# An antibody against ThiS, substitution by substitution

The surface this antibody covers on ThiS is mostly loop, with a short helical stretch where acidic side chains sit beside hydrophobic ones. The target is the thiamine biosynthesis protein ThiS from *Aliidiomarina minuta*, and the binder is an antibody Fv. All structures and binding effects described here come from computer prediction, not laboratory measurement.

Target sequence: MIAQLVLFIIRRFPVQIIFNQQRLEISTGLSISALLEQQNIPIQGVAVAVNNEVIPRSLWQEVGIQEQDQVAVFQAVAGG

Starting antibody: VH: QVQLQESGPGLVAPSQSLSITCTVSGFSLSYFPVNWVRQPPGKGLEWLGMIRSNGNAYYNSALKSRLSISKDNSKSQVFLKMNSLHTDDTARYYCARDIGAGMAYWGQGTTVTVSS VL: DIVLTQSPASLSASVGETVTITCRASGNIYDALAWYQQKQGKSPQLLVYYASTLADGVPSRFSGSGSGTQYSLKINSLQPDDFGSYYCQHHNTPPTFGGGTKLEIK

Structure prediction before any mutation:
């Protein structure tokens, strides 16, 4: 069946990262913004860290995710 | 605006070490990787290595034993060191900011000549 | 490590012509390919990334295409300002450059 053949021809994503402590394969050249969209993560009240560095929201379209990056997405809770 | 500028010694003797500084502005080294690329006269581009935002450095496998890349985020500087120079290391050396999909911002490059 | 083979190594063409430069990868690079233009005496400039996305400010007469191991840069209606060298680059880890293509305008 054609649908079954398509399932067996699975594209391999070339980039492996740690996303919220789990291995994830992604396309090359993803920005933080693109990664969040791909993972269907609502961006309201969310903070993102890459390799333990919190990345300002204004840079999410510019900062690219690279091989073996550790990406953490978490709720940004104001201390007040 | 994003800017990168290389500063190096110009002339270096064989067997000595090369040190080049890349000074950046308009972005933070805490958020972006920086690459080093060289170009011998009349020849193509050769990737030397990169330093990621977290400080981990990666190197061209053919040159790894001779290369060291480090940075000082507070000074907005990235450093390239290459040991055991020979005349084939004569080149223009560039630093460039990577955006994950290519090197969108380049310095003007600095020429290093390895000669006795 | 991925090896990129560019062809041709050099070519001459007239203003107004259309040319195509090719880049072949030694293995699948999943569209992780950039193209750079370098005019004599200047730093490289990014033209195309992710195989087919034009960088900001690049004229639409430039286009990138390809997939897998075969990629191309096409330049329509060559202008005198297009003279220089062109490099492909695999921009995943580790990055590697092709050998370059020198474009001479007749």
């Amino acid at each position: 069946m054609i649908a079954q053949l398509v399932l067996f021809i699975i594209r391999r994503f070339p980039v492996q990262i740690i996303f919220n402590q789990q291995r994830l394969e992604i396309s090359t050249g993803l920005s933080i913004s693109a990664l969040l969209e791909q993972q269907n993560i609502p961006i309201q009240g969310v903070a993102v860290a890459v390799n333990n560095e919190v990345i300002p929201r204004s840079l999410w379209q510019e900062v690219g995710i690279q091989e073996q990056d550790q990406v953490a997405v978490f709720q940004a809770v104001a201390g007040g | 605006q994003v800017q990168l500028q290389e500063s190096g010694p110009g002339l270096v003797a064989p067997s000595q070490s090369l040190s080049i500084t890349c000074t950046v502005s308009g972005f933070s080294l805490s958020y972006f990787p920086v690459n080093w690329v060289r170009q011998p006269p009349g020849k193509g581009l050769e990737w030397l290595g990169m330093i990621r935002s977290n400080g981990n450095a990666y190197y061209n496998s053919a040159l790894k034993s001779r290369l060291s890349i480090s940075k000082d985020n507070s000074k907005s500087q990235v450093f390239l060191k290459m040991n055991s120079l020979h005349t084939d290391d004569t080149a223009r050396y560039y630093c460039a900011r990577d955006i994950g999909a290519g090197m969108a911002y380049w310095g003007q490059g600095t020429t290093v000549t390895v000669s006795s | 490590d991925i090896v990129l083979t560019q062809s041709p190594a050099s070519l001459s063409a007239s203003v107004g012509e259309t040319v195509t430069i090719t880049c072949r990868a030694s293995g699948n690079i999943y569209d992780a390919l950039a193209w750079y233009q370098q005019k004599q005496g200047k730093s490289p400039q990014l033209l195309v990334y992710y195989a087919s996305t034009l960088a900001d400010g690049v004229p639409s007469r430039f286009s990138g295409s390809g997939s897998g191991t075969q990629y191309s840069l096409k330049i329509n209606s060559l202008q005198p300002d297009d003279f220089g060298s062109y490099y492909c680059q695999h921009h995943n880890t580790p990055p590697t450059f092709g050998g370059g293509t020198k474009l001479e305008i007749k």

Numbering runs sequentially along each chain, not by an antibody scheme.

At the start, heavy-chain Y31 lies against target E53, I55, P56 and L59, and its neighbour F32 against target E62 and V63. Heavy-chain R52 and R97 form salt bridges with target D69 and E62, respectively. The light chain rests on target P14 and T28.

## Heavy-chain D98→H and light-chain N92→T

Predicted affinity is essentially unchanged by this pair. Light-chain T92 settles against target P14, which the asparagine only brushed. Heavy-chain H98 grazes target E62 instead of Q66, while the neighbouring I99 and G100 gain packing and a backbone hydrogen bond with E62. These contacts bring no net benefit, so the starting design stays.

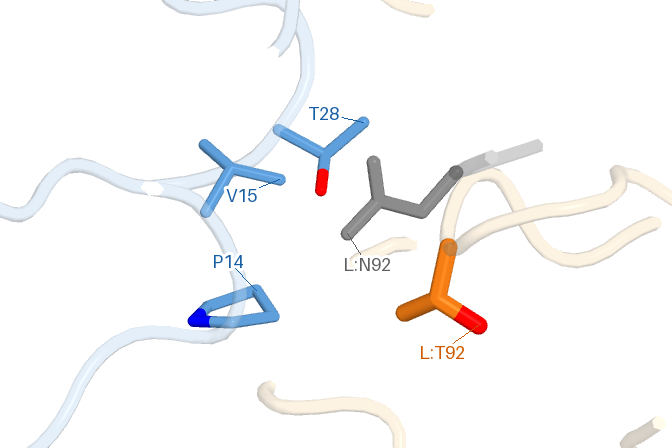
Light-chain N92→T near target P14, V15 and T28, with the old side chain gray, the new one orange and target residues blue. Dashes in these pictures mark polar contacts in a single prediction; some don't hold up in repeat predictions, and the text doesn't count them.

## Light-chain Y50→R and N92→D

Together, these substitutions are predicted to strengthen binding greatly. Light-chain R50 lies against target G29, where the tyrosine leaned on T28. Light-chain D92 turns a glancing contact into a hydrogen bond with T28, plausibly because a carboxylate is a good acceptor for threonine. Light-chain H91 also closes on T28, and heavy-chain A101 on G29. Neither substitution can claim the gain alone, and both carry forward in the best design so far.

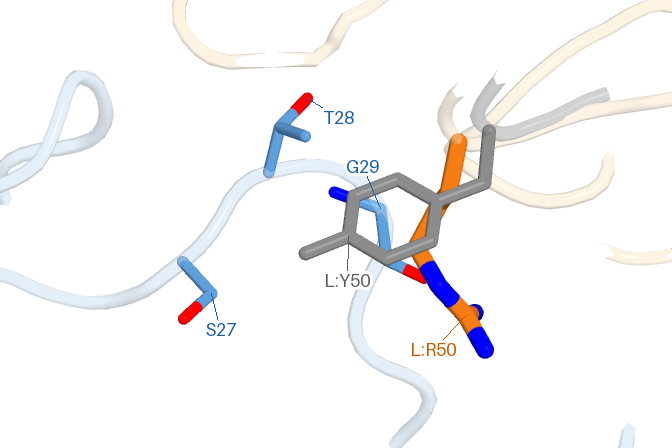
Light-chain Y50→R beside target S27, T28 and G29.

## Heavy-chain S30→H, F32→A and R52→K, and light-chain Y30→N

The calculation strongly disfavors this variant and cannot place it reliably on the target. Alanine removes the heavy-chain F32 ring that covered target L59, E62 and V63. Lysine keeps the charge of heavy-chain R52 but has fewer hydrogen-bond donors for target Q66, E67 and D69. The light chain also loses its ring against target P14. Any of these could matter, and all four substitutions are dropped.

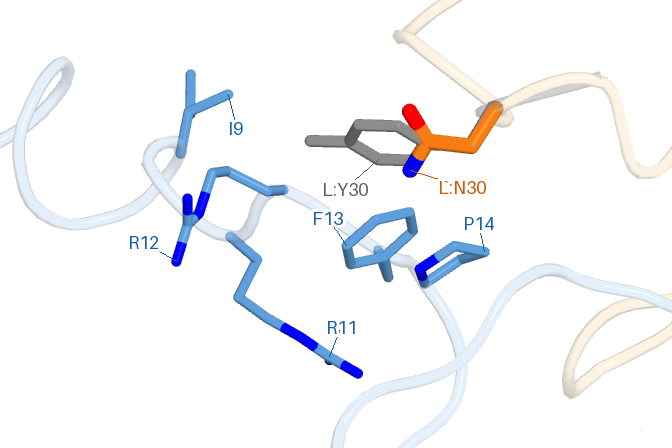
Light-chain Y30→N near target R12, F13 and P14, overlaid on the earlier design's pose.

## Heavy-chain S30→T and R52→D

With these two substitutions, predicted affinity falls sharply, and no dependable binding mode emerges. Heavy-chain S30 only skimmed target E53, so the likelier cause is the charge reversal, which would put an acid where arginine paired with target D69. Neither is kept.

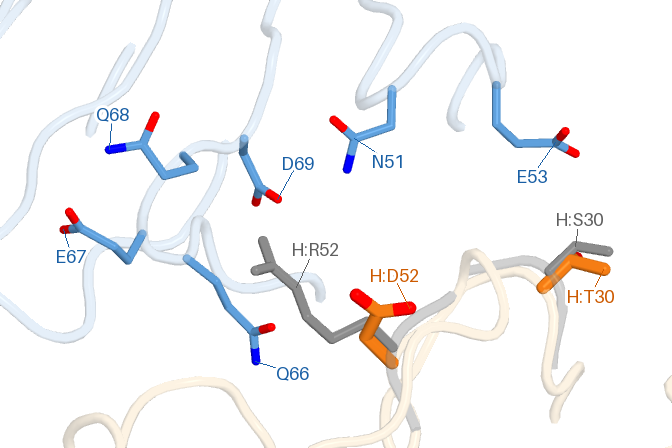
Heavy-chain R52→D and S30→T with target E53, Q66, E67 and D69.

## Heavy-chain Y31→W and G100→R

Enlarging both residues is predicted to weaken binding severely, leaving the antibody's position uncertain. Tryptophan may be too broad for the tyrosine's place against target I55, P56 and L59. Arginine may also fit poorly where glycine passed close to target G29 and G64. The pair is discarded.

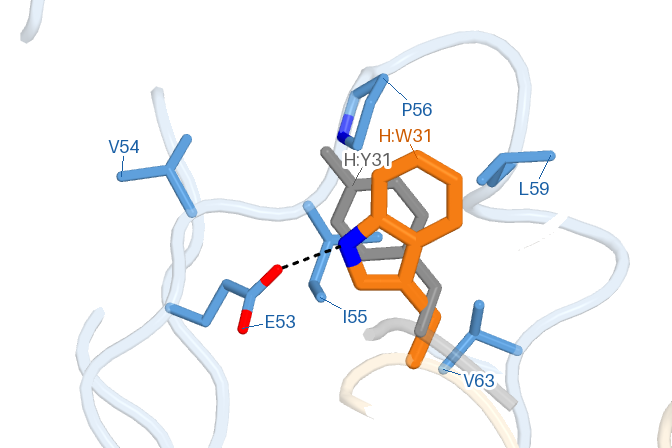
Heavy-chain Y31→W beside target E53, I55, P56 and L59.

## Heavy-chain F32→V, D98→Q and A101→L, and light-chain T93→S

This set is heavily disfavored by the calculation, which finds no convincing complex. Valine probably cannot span target L59, E62 and V63 as phenylalanine did, and leucine may crowd target G29, where alanine fitted. The other two positions had little or no target contact. The best design so far stands.

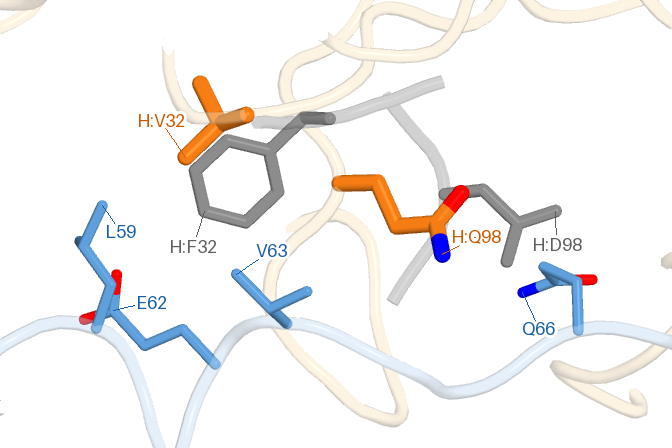
Heavy-chain F32→V and D98→Q with target L59, E62, V63 and Q66.

## Heavy-chain F32→V and P33→Y

Predicted affinity drops steeply for this pair, again without a trustworthy placement. The ring against target L59 and V63 is gone, and a bulky tyrosine replaces the compact proline near target Q66. A ring one position along apparently does not compensate, and both substitutions are set aside.

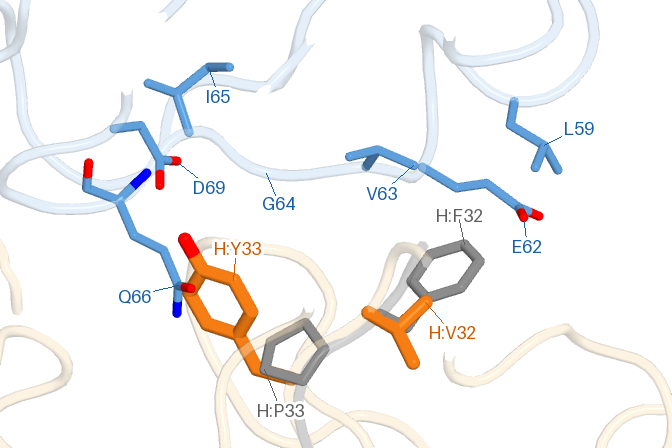
Heavy-chain P33→Y and F32→V near target L59, V63 and Q66, overlaid on the earlier design's pose.

## Heavy-chain D98→L and light-chain P95→R

The calculation favors this pair, making it the best design so far. The new side chains touch the target only lightly: heavy-chain L98 at E62 and Q66, and light-chain R95 at Q66, which the proline did not steadily reach. Heavy-chain I99 now packs against target E62, and G100 hydrogen-bonds to it, backbone to backbone.

Removing an acid near E62 may let this loop, CDR-H3, approach. But the D98→H variant made the same two contacts with no predicted gain, so they do not explain the result by themselves.

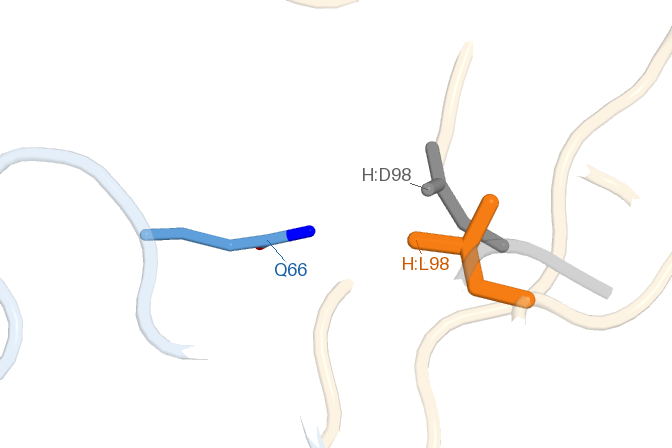
Heavy-chain D98→L beside target Q66.

## Heavy-chain Y31→L and light-chain D31→L, A32→H and R50→M

These substitutions are predicted to weaken binding greatly, and the model cannot settle on a complex. Leucine lacks the flat face heavy-chain Y31 offered target I55 and P56. On the light chain, methionine cannot reproduce the hydrogen bond R50 now makes to the target T28 backbone, and histidine may crowd T28 where alanine sat. None carries forward.

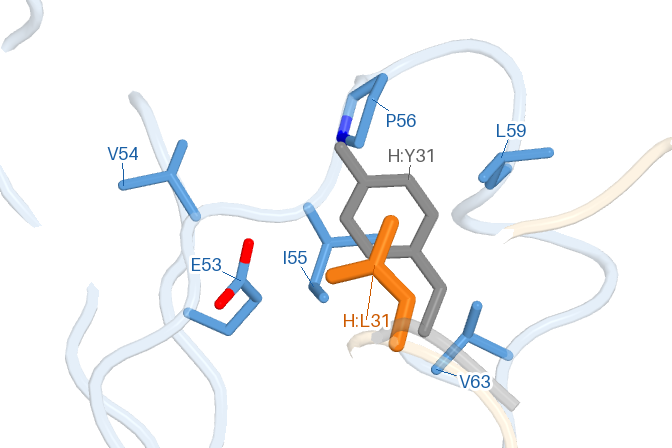
Heavy-chain Y31→L near target I55, P56 and L59, overlaid on the earlier design's pose.

## Heavy-chain Y31→L, F32→W and A101→G, and light-chain Y49→H

Here the calculation strongly disfavors the variant, and its docking is unresolved. Both heavy-chain rings around target L59 change, one becoming aliphatic and the other larger. Glycine also removes the methyl group of heavy-chain A101, which rested on target G29, while light-chain Y49 only grazed that residue. The blame cannot be divided, and the set is dropped.

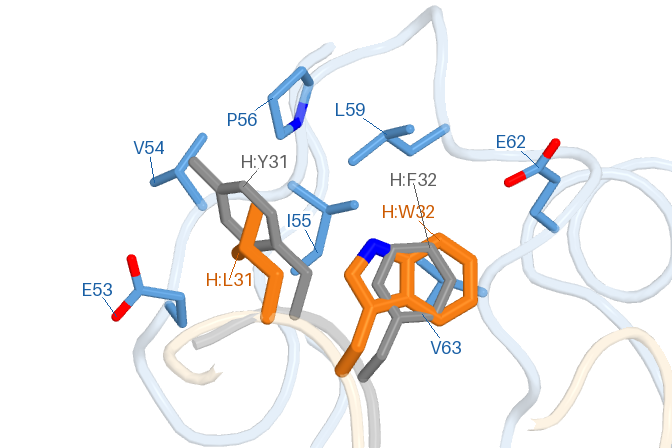
Heavy-chain Y31→L and F32→W near target P56, L59, E62 and V63, overlaid on the earlier design's pose.

## Heavy-chain N54→F and I99→F, and light-chain D31→L and R50→S

Predicted affinity falls a long way with these four substitutions. Heavy-chain F54 gains packing against target N51, F99 keeps contact with target E62, and light-chain L31 remains peripheral. However, light-chain S50 only brushes target T28 and G29, losing the arginine's backbone hydrogen bond, and heavy-chain R52 loses its bond to target Q66. The added rings seem not to repay these losses, and the variant is not kept.

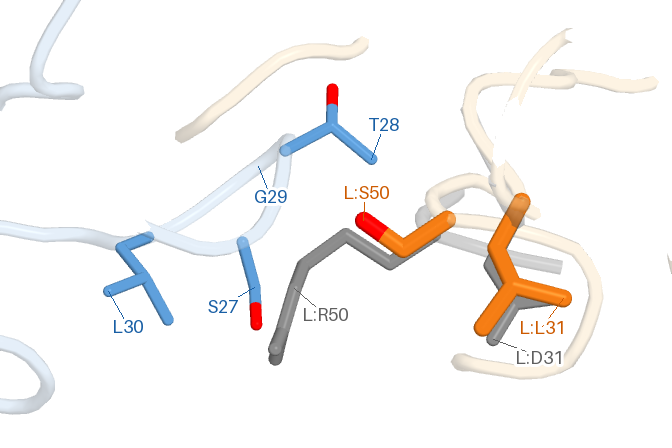
Light-chain R50→S and D31→L beside target T28, G29 and L30.

## Heavy-chain Y31→F, P33→D, I99→V and G100→Q

This combination is predicted to strengthen binding and becomes the best design so far. Heavy-chain F31 keeps the tyrosine's contacts, suggesting the hydroxyl is dispensable, and V99 still rests on target E62. Heavy-chain Q100 retains the backbone bond to E62, packs against target S31 and E62, and adds a hydrogen bond to the target Q61 backbone.

Target Q66, whose amide can both donate and accept, gains hydrogen bonds from heavy-chain D33 and light-chain R95. Meanwhile heavy-chain R52 gives up its bonds to Q66 and the target E67 backbone. The exchange appears worthwhile, though no single substitution is isolated.

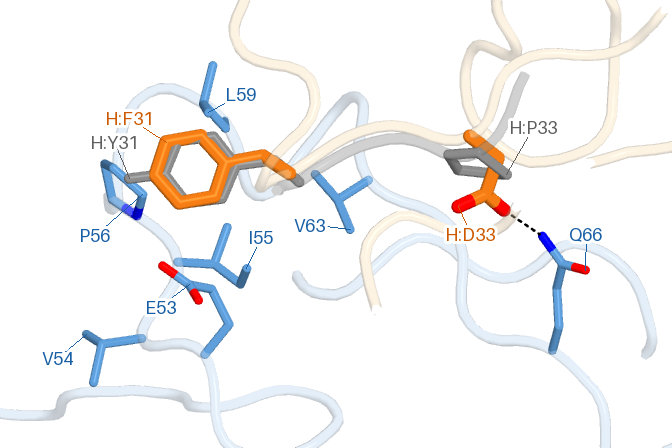
Heavy-chain Y31→F and P33→D with target I55, P56, L59 and Q66.

## Heavy-chain F32→K and light-chain H91→L

The calculation disfavors this pair by a wide margin and yields no credible arrangement. Lysine could in principle pair with target E62, but it gives up the ring covering L59 and V63. Leucine replaces the histidine that lay against target T28. Both are discarded.

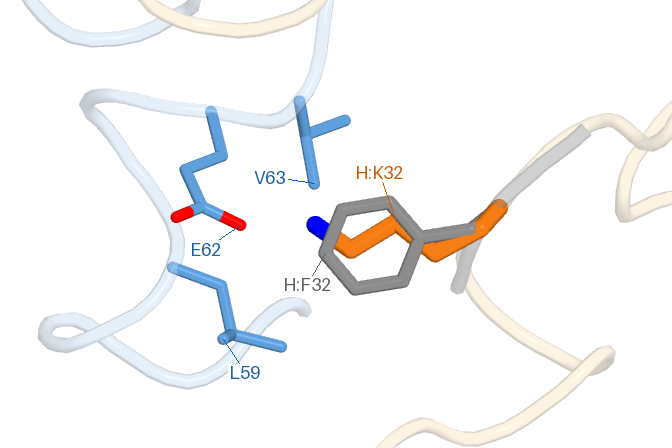
Heavy-chain F32→K near target L59, E62 and V63, overlaid on the earlier design's pose.

## Heavy-chain F32→G, D33→Y, M50→S and L98→T

A large fall in predicted affinity follows these substitutions. Heavy-chain G32, S50 and T98 make no lasting target contact, and Y33 lies against target Q66 without the aspartate's hydrogen bond. Heavy-chain Q100 loses its packing on target E62. New hydrogen bonds from heavy-chain R52 to target E67 and from Q100 to Q66 apparently cannot offset this, so the best design so far is unchanged.

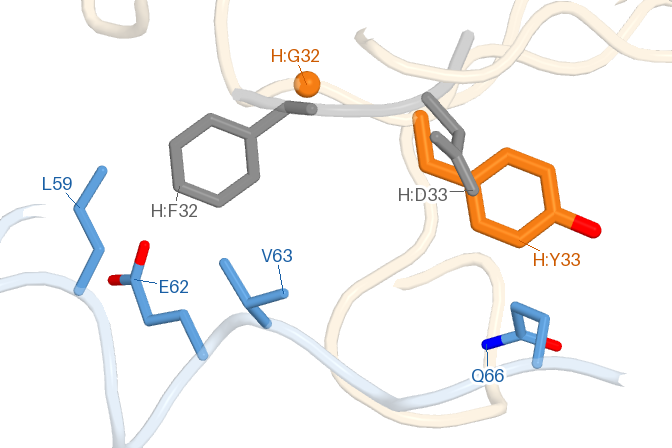
Heavy-chain F32→G and D33→Y with target L59, E62, V63 and Q66.

## Heavy-chain F32→R and D33→Y

These two substitutions are predicted to weaken binding substantially. Heavy-chain R32 still touches target L59 and forms a salt bridge with E62, while Y33 trades the hydrogen bond with target Q66 for one with D69. Yet position 32 no longer covers target V63, heavy-chain F31 loses target E53, and Q100 loses its packing on E62. Extra polar contacts seem a poor exchange for close fit here, and neither substitution is kept.

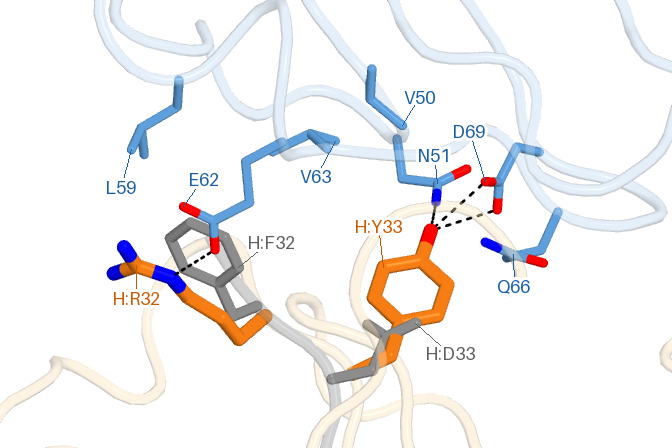
Heavy-chain F32→R and D33→Y with target L59, E62, V63, Q66 and D69.

## The resulting design

The best design overall carries heavy-chain Y31→F, P33→D, D98→L, I99→V and G100→Q, with light-chain Y50→R, N92→D and P95→R. It is predicted to bind much more strongly than the starting antibody, with a confidently modelled interface.

Final antibody: VH: QVQLQESGPGLVAPSQSLSITCTVSGFSLSFFDVNWVRQPPGKGLEWLGMIRSNGNAYYNSALKSRLSISKDNSKSQVFLKMNSLHTDDTARYYCARLVQAGMAYWGQGTTVTVSS VL: DIVLTQSPASLSASVGETVTITCRASGNIYDALAWYQQKQGKSPQLLVYRASTLADGVPSRFSGSGSGTQYSLKINSLQPDDFGSYYCQHHDTPRTFGGGTKLEIK

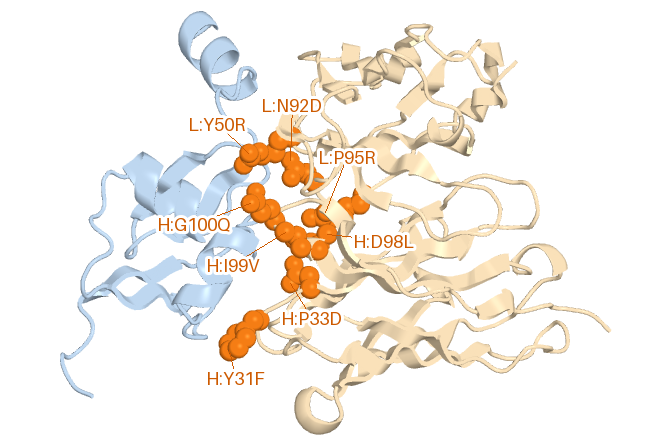
The whole final complex, with the target pale blue, the antibody pale orange and side chains that differ from the start as orange spheres.

## What this target wants

Because substitutions came in groups, these preferences are inferences. The predictions favor phenylalanine or tyrosine at heavy-chain 31 and phenylalanine at 32, covering target I55, P56, L59 and V63. Every variant replacing F32 fares far worse in the calculation.

Around those rings, the predictions favor matched polar partners. Heavy-chain R52 and R97 pair with target D69 and E62, heavy-chain D33 and light-chain R95 bond to target Q66, and heavy-chain Q100 reaches the backbone of target Q61 and E62. At the target's T28–G29 loop, they favor light-chain R50 and D92 as hydrogen-bonding partners, with A32 and H91 packed alongside.

They argue against leucine or tryptophan at heavy-chain 31, tyrosine at 33, an acid at 52, and loss of the arginine at light-chain 50. Above all, they disfavor giving up the heavy-chain F32 ring, even for a new salt bridge.